User: A tyrosine on a helix of my target, a bacterial DUF86 domain-containing protein, lies against a phenylalanine and two leucines of a 71-residue minibinder.

Target sequence: MDAMILNIERACQAAIDLAQHLVAENHLGAPQSSAELFILLKKVNILSEETTRAMIAMTGFRNVAIHEYRELEIDILRAIAEKEYQSLISFCREAGVKIVV

Starting binder: DERERREHERRKAERRRRAREAGGSSELTLKDLQTDALFGLKQVLKSFADGDEELQAIIPALDRRIAELEA

Here is the predicted structure of the unmutated complex.
């Protein structure tokens, strides 16, 4: 598996794990999907609407990349991934992680 | 890359062991989950940082934040 794809999968899972902790800590229920997870965090204003949409889209890309990796051209996957890493930056900042450049 | 990941996991395991020995909670802390998220982000950004000054500046900032959370 291309190292980029593996790193994206691992980053997505780490974000999901953090989001799951925040949902449980705030007693927001039992989400049935990653999309519901981020929507719950939006409802309590932990995530902005834009970050919520971006994370849902990014986790959808991860699922496609994992299952379609050998059938898609790697340059296309890189172009999509380049658009999607911004969602991870926004998520980390909104989940209470200050990134000071 | 995989060496960095092994070191990251080793440091995380060490923090959990020390928490258990101190008689506290052994569950992953918010800080542990935040460091995992930052580490994952860093590894992704490395794939795109060549030729991108903004990403090249963000990566050291992620390392500094991870170190602060681990302290």
């Amino acid at each position: 598996m291309d190292a980029m794809i593996l790193n994206i999968e691992r980053a997505c899972q780490a974000a999901i794990d953090l989001a799951q902790h925040l949902v449980a800590e705030n007693h927001l229920g039992a989400p049935q999907s990653s999309a519901e997870l981020f929507i719950l965090l939006k409802k309590v204003n932990i995530l902005s609407e834009e970050t919520t949409r971006a994370m849902i889209a990014m986790t959808g890309f991860r699922n496609v990349a994992i299952h379609e990796y050998r059938e898609l051209e790697i340059d296309i996957l890189r172009a999509i991934a380049e658009k999607e890493y911004q969602s991870l930056i926004s998520f980390c900042r909104e989940a209470g992680v200050k990134i000071v450049v | 890359d995989e060496r960095e990941r092994r070191e990251h996991e080793r440091r995380k395991a060490e923090r959990r062991r020390r928490a258990r020995e101190a008689g506290g909670s052994s569950e992953l802390t918010l800080k542990d989950l935040q460091t995992d998220a930052l580490f994952g982000l860093k590894q992704v950004l490395k794939s795109f940082a060549d030729g991108d000054e903004e990403l090249q500046a963000i990566i050291p900032a992620l390392d500094r934040r991870i170190a602060e959370l681990e302290a």

How do the two fit together?

Advisor: That is target Tyr85, met by binder Leu45, Phe48 and Leu55. The binder's second helix runs along the target's helices, while its third meets the target loop around Ile99. Every structure and binding outcome here comes from prediction rather than measurement.

User: I'm worried T29I might wreck binding. Should I be?

Advisor: No, it is predicted to enhance it. Binder Thr29, early in helix 2, has no steady partner, whereas isoleucine rests against target His21, plausibly giving the ring a better nonpolar surface. Binder Ser26 also gains a hydrogen bond to target Glu25, though binder Glu2 loses its salt bridge to target Arg10. This variant becomes the template, the design that edits build on.

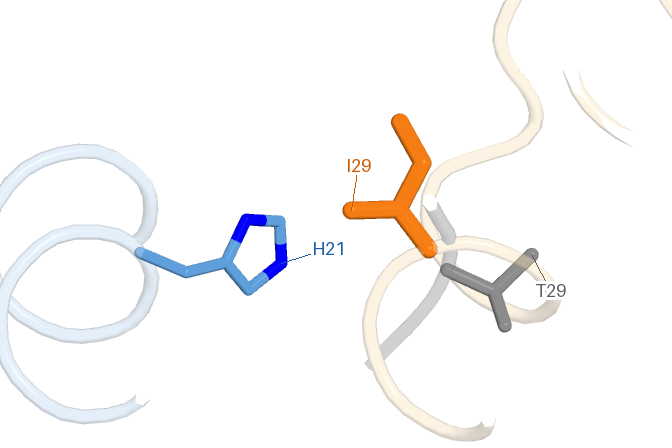
T29I beside target His21, with the old side chain gray, the new one orange and target residues blue. Here and below, any dashes link polar atoms that lie close in one sampled model; a bond that most other predictions lack is treated as absent in the text.

User: Evaluate how L41W affects this binder compared with the template.

Advisor: It probably underperforms the template by a wide margin. Binder Leu41, midway along helix 2, nestles against target Leu88 and Ile89. With tryptophan, no reliable binding arrangement emerges, suggesting that the double ring is too large for the space.

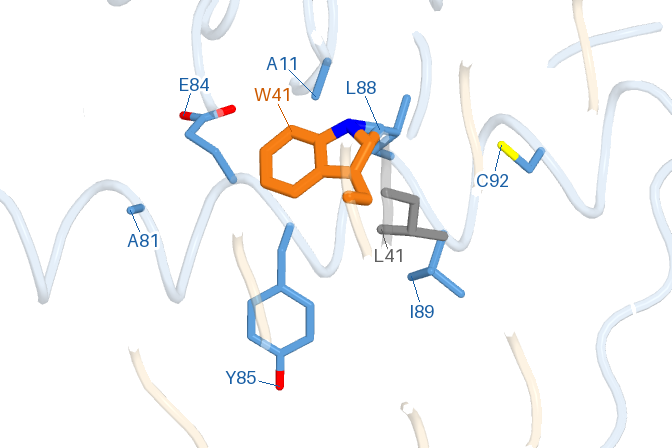
L41W among target residues including Tyr85, Leu88, Ile89 and Cys92.

User: Would Q34Y/F48L/I58V be a step backward?

Advisor: Yes, predicted binding worsens sharply. Binder Phe48 reaches target Met4, Arg78, Ala81, Glu82 and Tyr85, and leucine lets go of Met4 and Arg78. Binder Tyr34 adds a hydrogen bond to the backbone of target Ala95, and Val58 meets target Val101, but binder Arg64 and Arg65 lose their bonds to the loop. Losing the aromatic ring may matter, though this variant cannot isolate it.

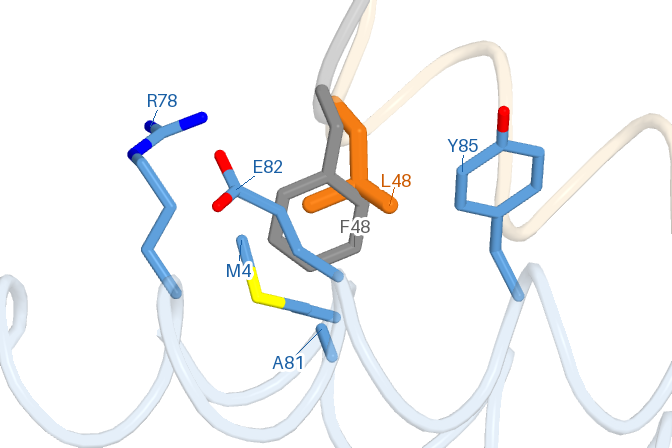
F48L with target Met4, Arg78, Ala81, Glu82 and Tyr85.

User: Which direction does binding move with L45F/L55S?

Advisor: Steeply downward, in the prediction. Both binder leucines lean on target Tyr85. Phenylalanine at 45 keeps that contact but loses target Ile89, while serine at 55, in helix 3, has no steady partner. The nonpolar cover around the tyrosine probably suffers.

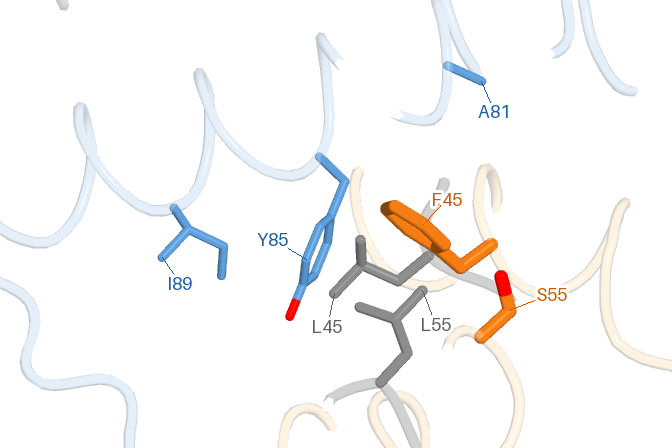
L45F and L55S near target Ala81, Tyr85 and Ile89.

User: Choose one label for R65W: beneficial, detrimental, or neutral.

Advisor: Detrimental, and strongly so, as modelled. Tryptophan keeps binder Arg65's hydrogen bond to the backbone of target Lys98 and adds contact with Val97, Lys98 and Ile99. However, binder Leu38, Leu45 and Phe48 lose target Ile99, Ile89 and Tyr85, respectively. Accommodating the ring on helix 3 may unseat helix 2.

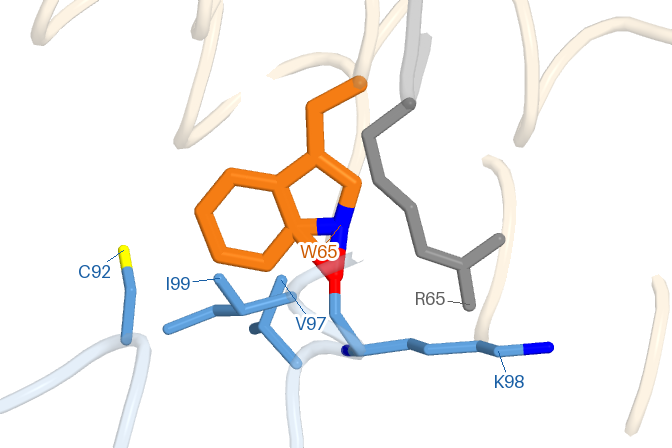
R65W with target Cys92, Val97, Lys98 and Ile99.

User: What is your best estimate: does G40E/Q43M/S47D strengthen, weaken or preserve binding?

Advisor: Preserves it, by this prediction. In helix 2, glutamate reaches target Arg10, Ala11 and Ala14, where glycine offered little, and aspartate adds contact with target Met4. Methionine largely gives up glutamine's contact with target Asn7. Gains and losses may cancel, and the template stays unchanged.

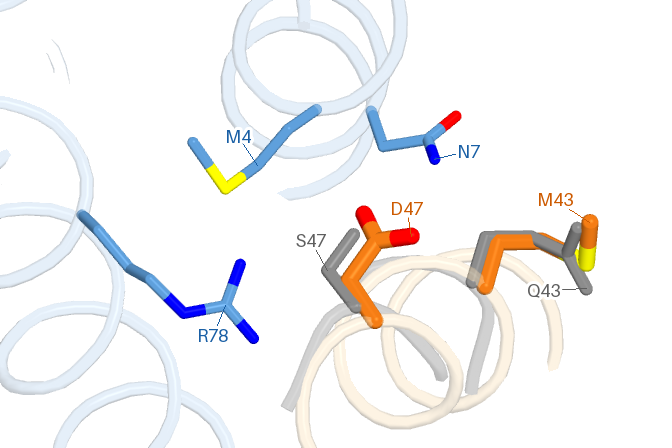
S47D and Q43M near target Met4, Asn7 and Arg78.

User: Should I worry that E7R/L38A might wreck binding?

Advisor: No, binding is expected to improve. Binder position 7, in helix 1, has no steady target contact either way. Binder Leu38 touches target Cys92, Val97 and Ile99, while alanine only grazes Val97. Yet binder Leu41 now reaches Cys92, Gln34 bonds to the backbone of target Ala95, and Arg65 shifts its bond from target Lys98 to Gly96. A smaller side chain may let its neighbours settle, although neither edit is tested alone. Both join the template.

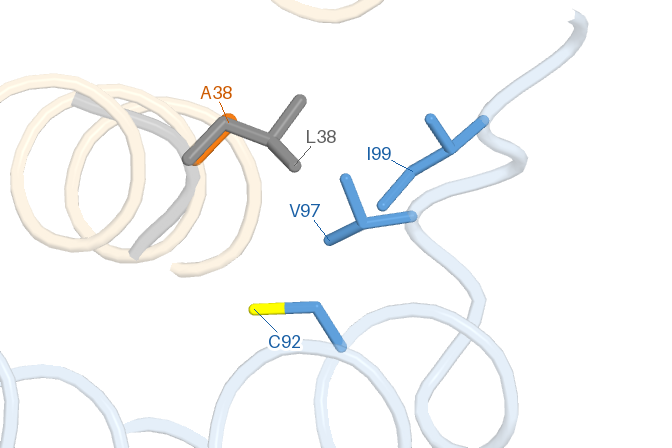
L38A with target Cys92, Val97 and Ile99.

User: How does L33P/L45I/R65H compare with the template?

Advisor: It probably falls far short, and no dependable complex is predicted. In the template, binder Leu33 lies against target Asp17, Leu18 and His21, Leu45 against target Tyr85 and Ile89, and Arg65 against the loop. Proline could disrupt helix 2, but the other edits may contribute.

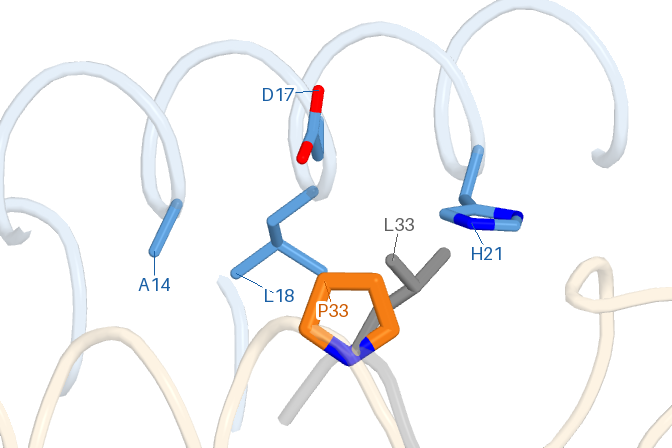
L33P near target Ala14, Asp17, Leu18 and His21.

User: Would R5N/L55G/L62K set this binder back?

Advisor: Yes, predicted binding is far worse, with the binder's placement uncertain. Replacing binder Arg5 removes a positive charge near target Arg10, which might ordinarily help. But the other edits remove the helix 3 leucines that meet target Tyr85 and Ile99, plausibly a greater cost.

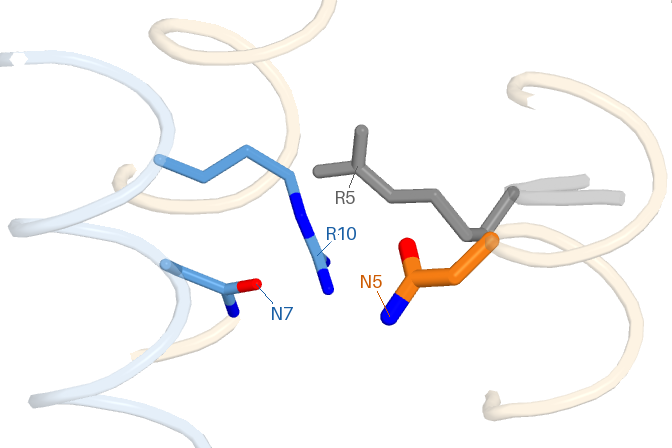
R5N beside target Asn7 and Arg10.

User: Which way does binding go with A37V/A61S?

Advisor: Downward, as computed. Both binder alanines only brush the target. Valine engages target Ala14, Leu18 and Val97, and serine bonds to the backbone of target Val100. Meanwhile, binder Arg64 loses its own bond to Val100, and Leu45 loses target Ile89. The added bulk may displace existing contacts.

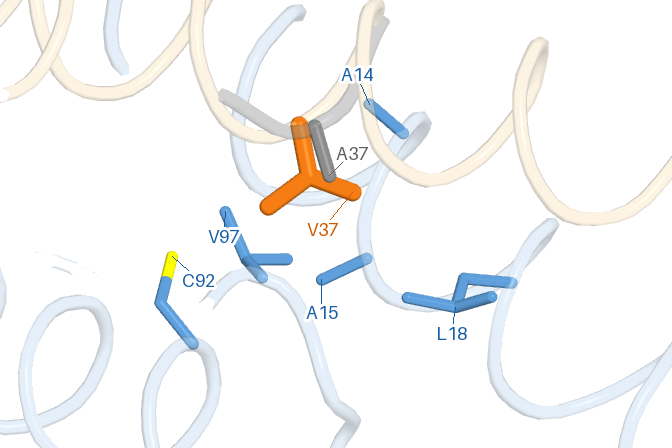
A37V among target residues including Ala14, Leu18 and Val97.

User: Is L33K/D36K/F48N beneficial, detrimental, or neutral?

Advisor: Severely detrimental, by prediction, with no trustworthy arrangement to inspect. Binder Asp36 only skims target Ala14, but Leu33 and Phe48 make broad contacts toward opposite ends of helix 2. A small polar asparagine seems a poor substitute for the ring beside target Tyr85, though the blame cannot be apportioned.

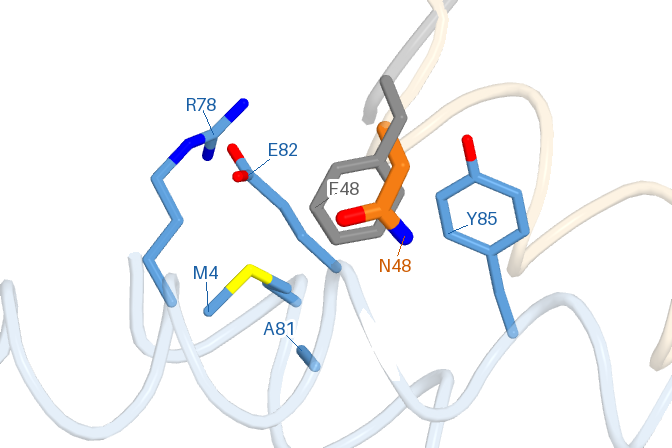
F48N laid onto the template's pose, with target Met4, Arg78, Ala81, Glu82 and Tyr85.

User: Could you estimate whether A37I/F48L/L55N strengthens, weakens or preserves binding?

Advisor: Weakens it greatly, by this prediction. Isoleucine extends beyond alanine to engage target Ala14, Ala15, Phe91 and Cys92, and asparagine adds a hydrogen bond to target Tyr85. But leucine at 48 drops target Arg78 and Ala81, while binder Leu41 and Leu45 lose target Cys92 and Ile89, respectively. The new contacts seem to come at the expense of helix 2's overall fit.

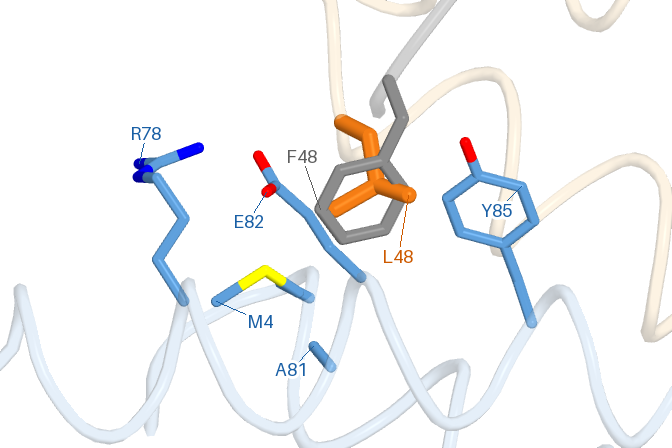
F48L beside target Met4, Arg78, Ala81, Glu82 and Tyr85.

User: I'm worried L41P/F48Y/A61R might ruin binding. Should I be?

Advisor: Yes, binding is predicted to worsen drastically, and no convincing complex emerges. Proline removes the binder leucine that meets target Leu88, Ile89 and Cys92, and may distort helix 2. Tyrosine at 48 and a long arginine facing the target loop could add to the trouble.

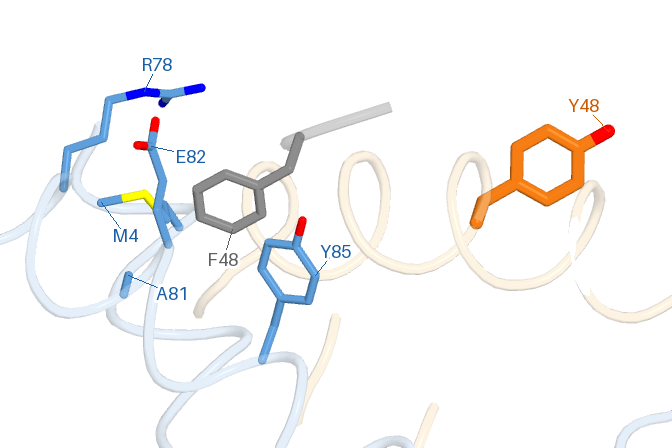
F48Y laid onto the template's pose, with target Met4, Arg78, Ala81, Glu82 and Tyr85.

User: Evaluate F48Y/I58A against the template.

Advisor: It probably underperforms. Tyrosine retains most of binder Phe48's partners but loses target Arg78. Alanine at 58 sits against target Val101, which isoleucine only brushed. Binder Leu45 again loses target Ile89, and hydrogen bonds to the loop rearrange. Either the added hydroxyl or the smaller helix 3 residue could shift the fit.

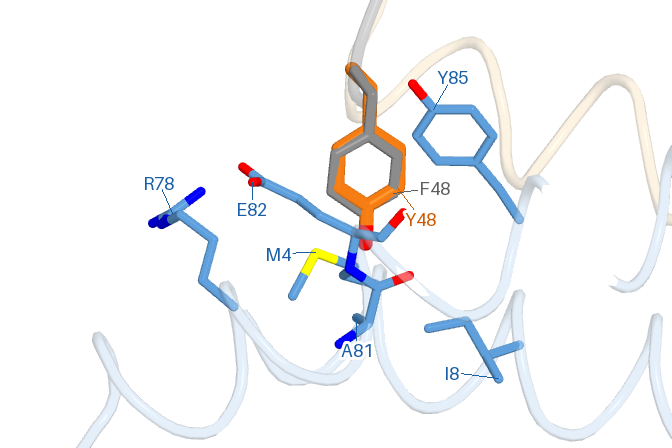
F48Y among target residues including Met4, Arg78, Glu82 and Tyr85.

User: Would A37E/L55A be a step backward?

Advisor: Yes, a large one in predicted binding, leaving no reliable placement. Binder Ala37 faces target Ala14, Leu18 and Cys92, a nonpolar patch where burying glutamate is probably costly. Shortening binder Leu55 may also uncover target Tyr85.

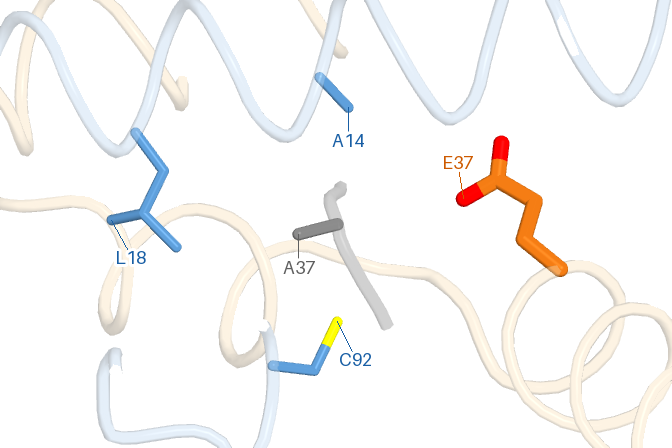
A37E laid onto the template's pose, with target Ala14, Leu18 and Cys92.

User: Which direction does binding move with L33K/G40E/S47D?

Advisor: Upward, in the prediction. Lysine keeps binder Leu33's contacts with target Asp17 and Leu18 but releases His21, which gains a hydrogen bond from binder Ser26. Glutamate at 40 again reaches target Arg10, Ala11 and Ala14, and aspartate at 47 keeps serine's backbone bond to target Arg78. Each new charge lies near an opposite one, which may help, although no salt bridge is modelled. All three edits appeared earlier in combinations that brought no gain, so context seems to matter. They enter the template together.

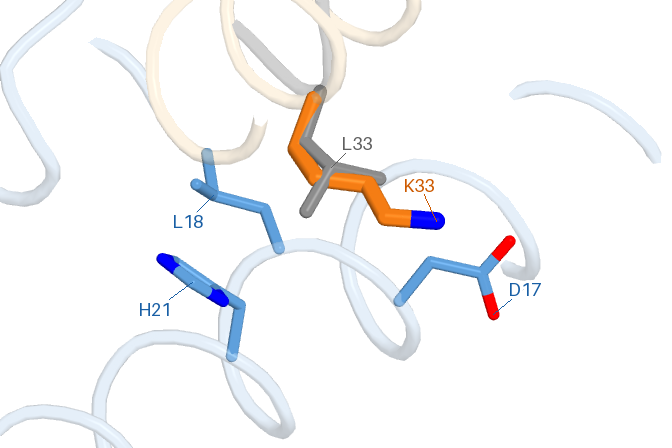
L33K with target Asp17, Leu18 and His21.

User: Which design is best overall?

Advisor: The one carrying E7R/T29I/L33K/L38A/G40E/S47D. It is predicted to bind far better than the start, with a confidently modelled interface.

Final binder: DERERRRHERRKAERRRRAREAGGSSELILKDKQTDAAFELKQVLKDFADGDEELQAIIPALDRRIAELEA

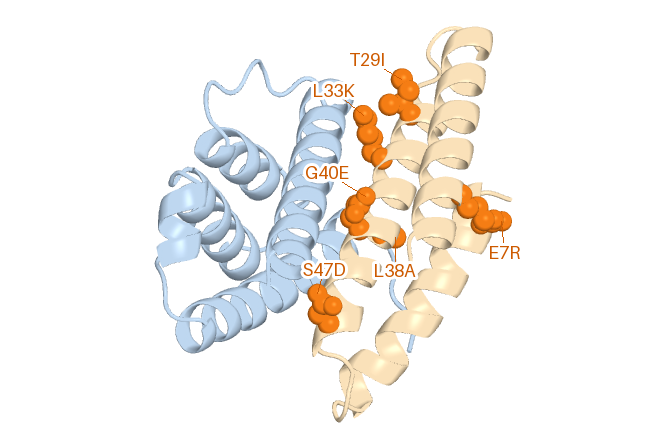
The final complex, with the target pale blue, the binder pale orange and side chains that differ from the start as orange spheres.

User: What does this target want from a binder?

Advisor: The predictions favor a nonpolar stripe on helix 2: Leu41 against target Leu88, Ile89 and Cys92, Val44 against target Asn7 and Ile8, Leu45 against target Tyr85 and Ile89, and Phe48 spanning target Met4 to Tyr85. Helix 3 adds Leu55 on target Tyr85, Leu62 on target Ile99, and arginines at 64 and 65 that bond to the loop backbone.

Around that stripe, they favor small alanines at binder positions 37 and 38, isoleucine at 29 beside target His21, and, as a set, Lys33, Glu40 and Asp47 near opposite target charges.

They disfavor tryptophan at binder positions 41 and 65. Variants that put proline in helix 2, enlarge Ala37, or replace Leu45, Phe48 or Leu55 also all fare worse, though always with other edits present. Avoid trading central contacts for extra ones elsewhere: every variant predicted to be weaker that still has a clear placement loses the contact between binder Leu45 and target Ile89.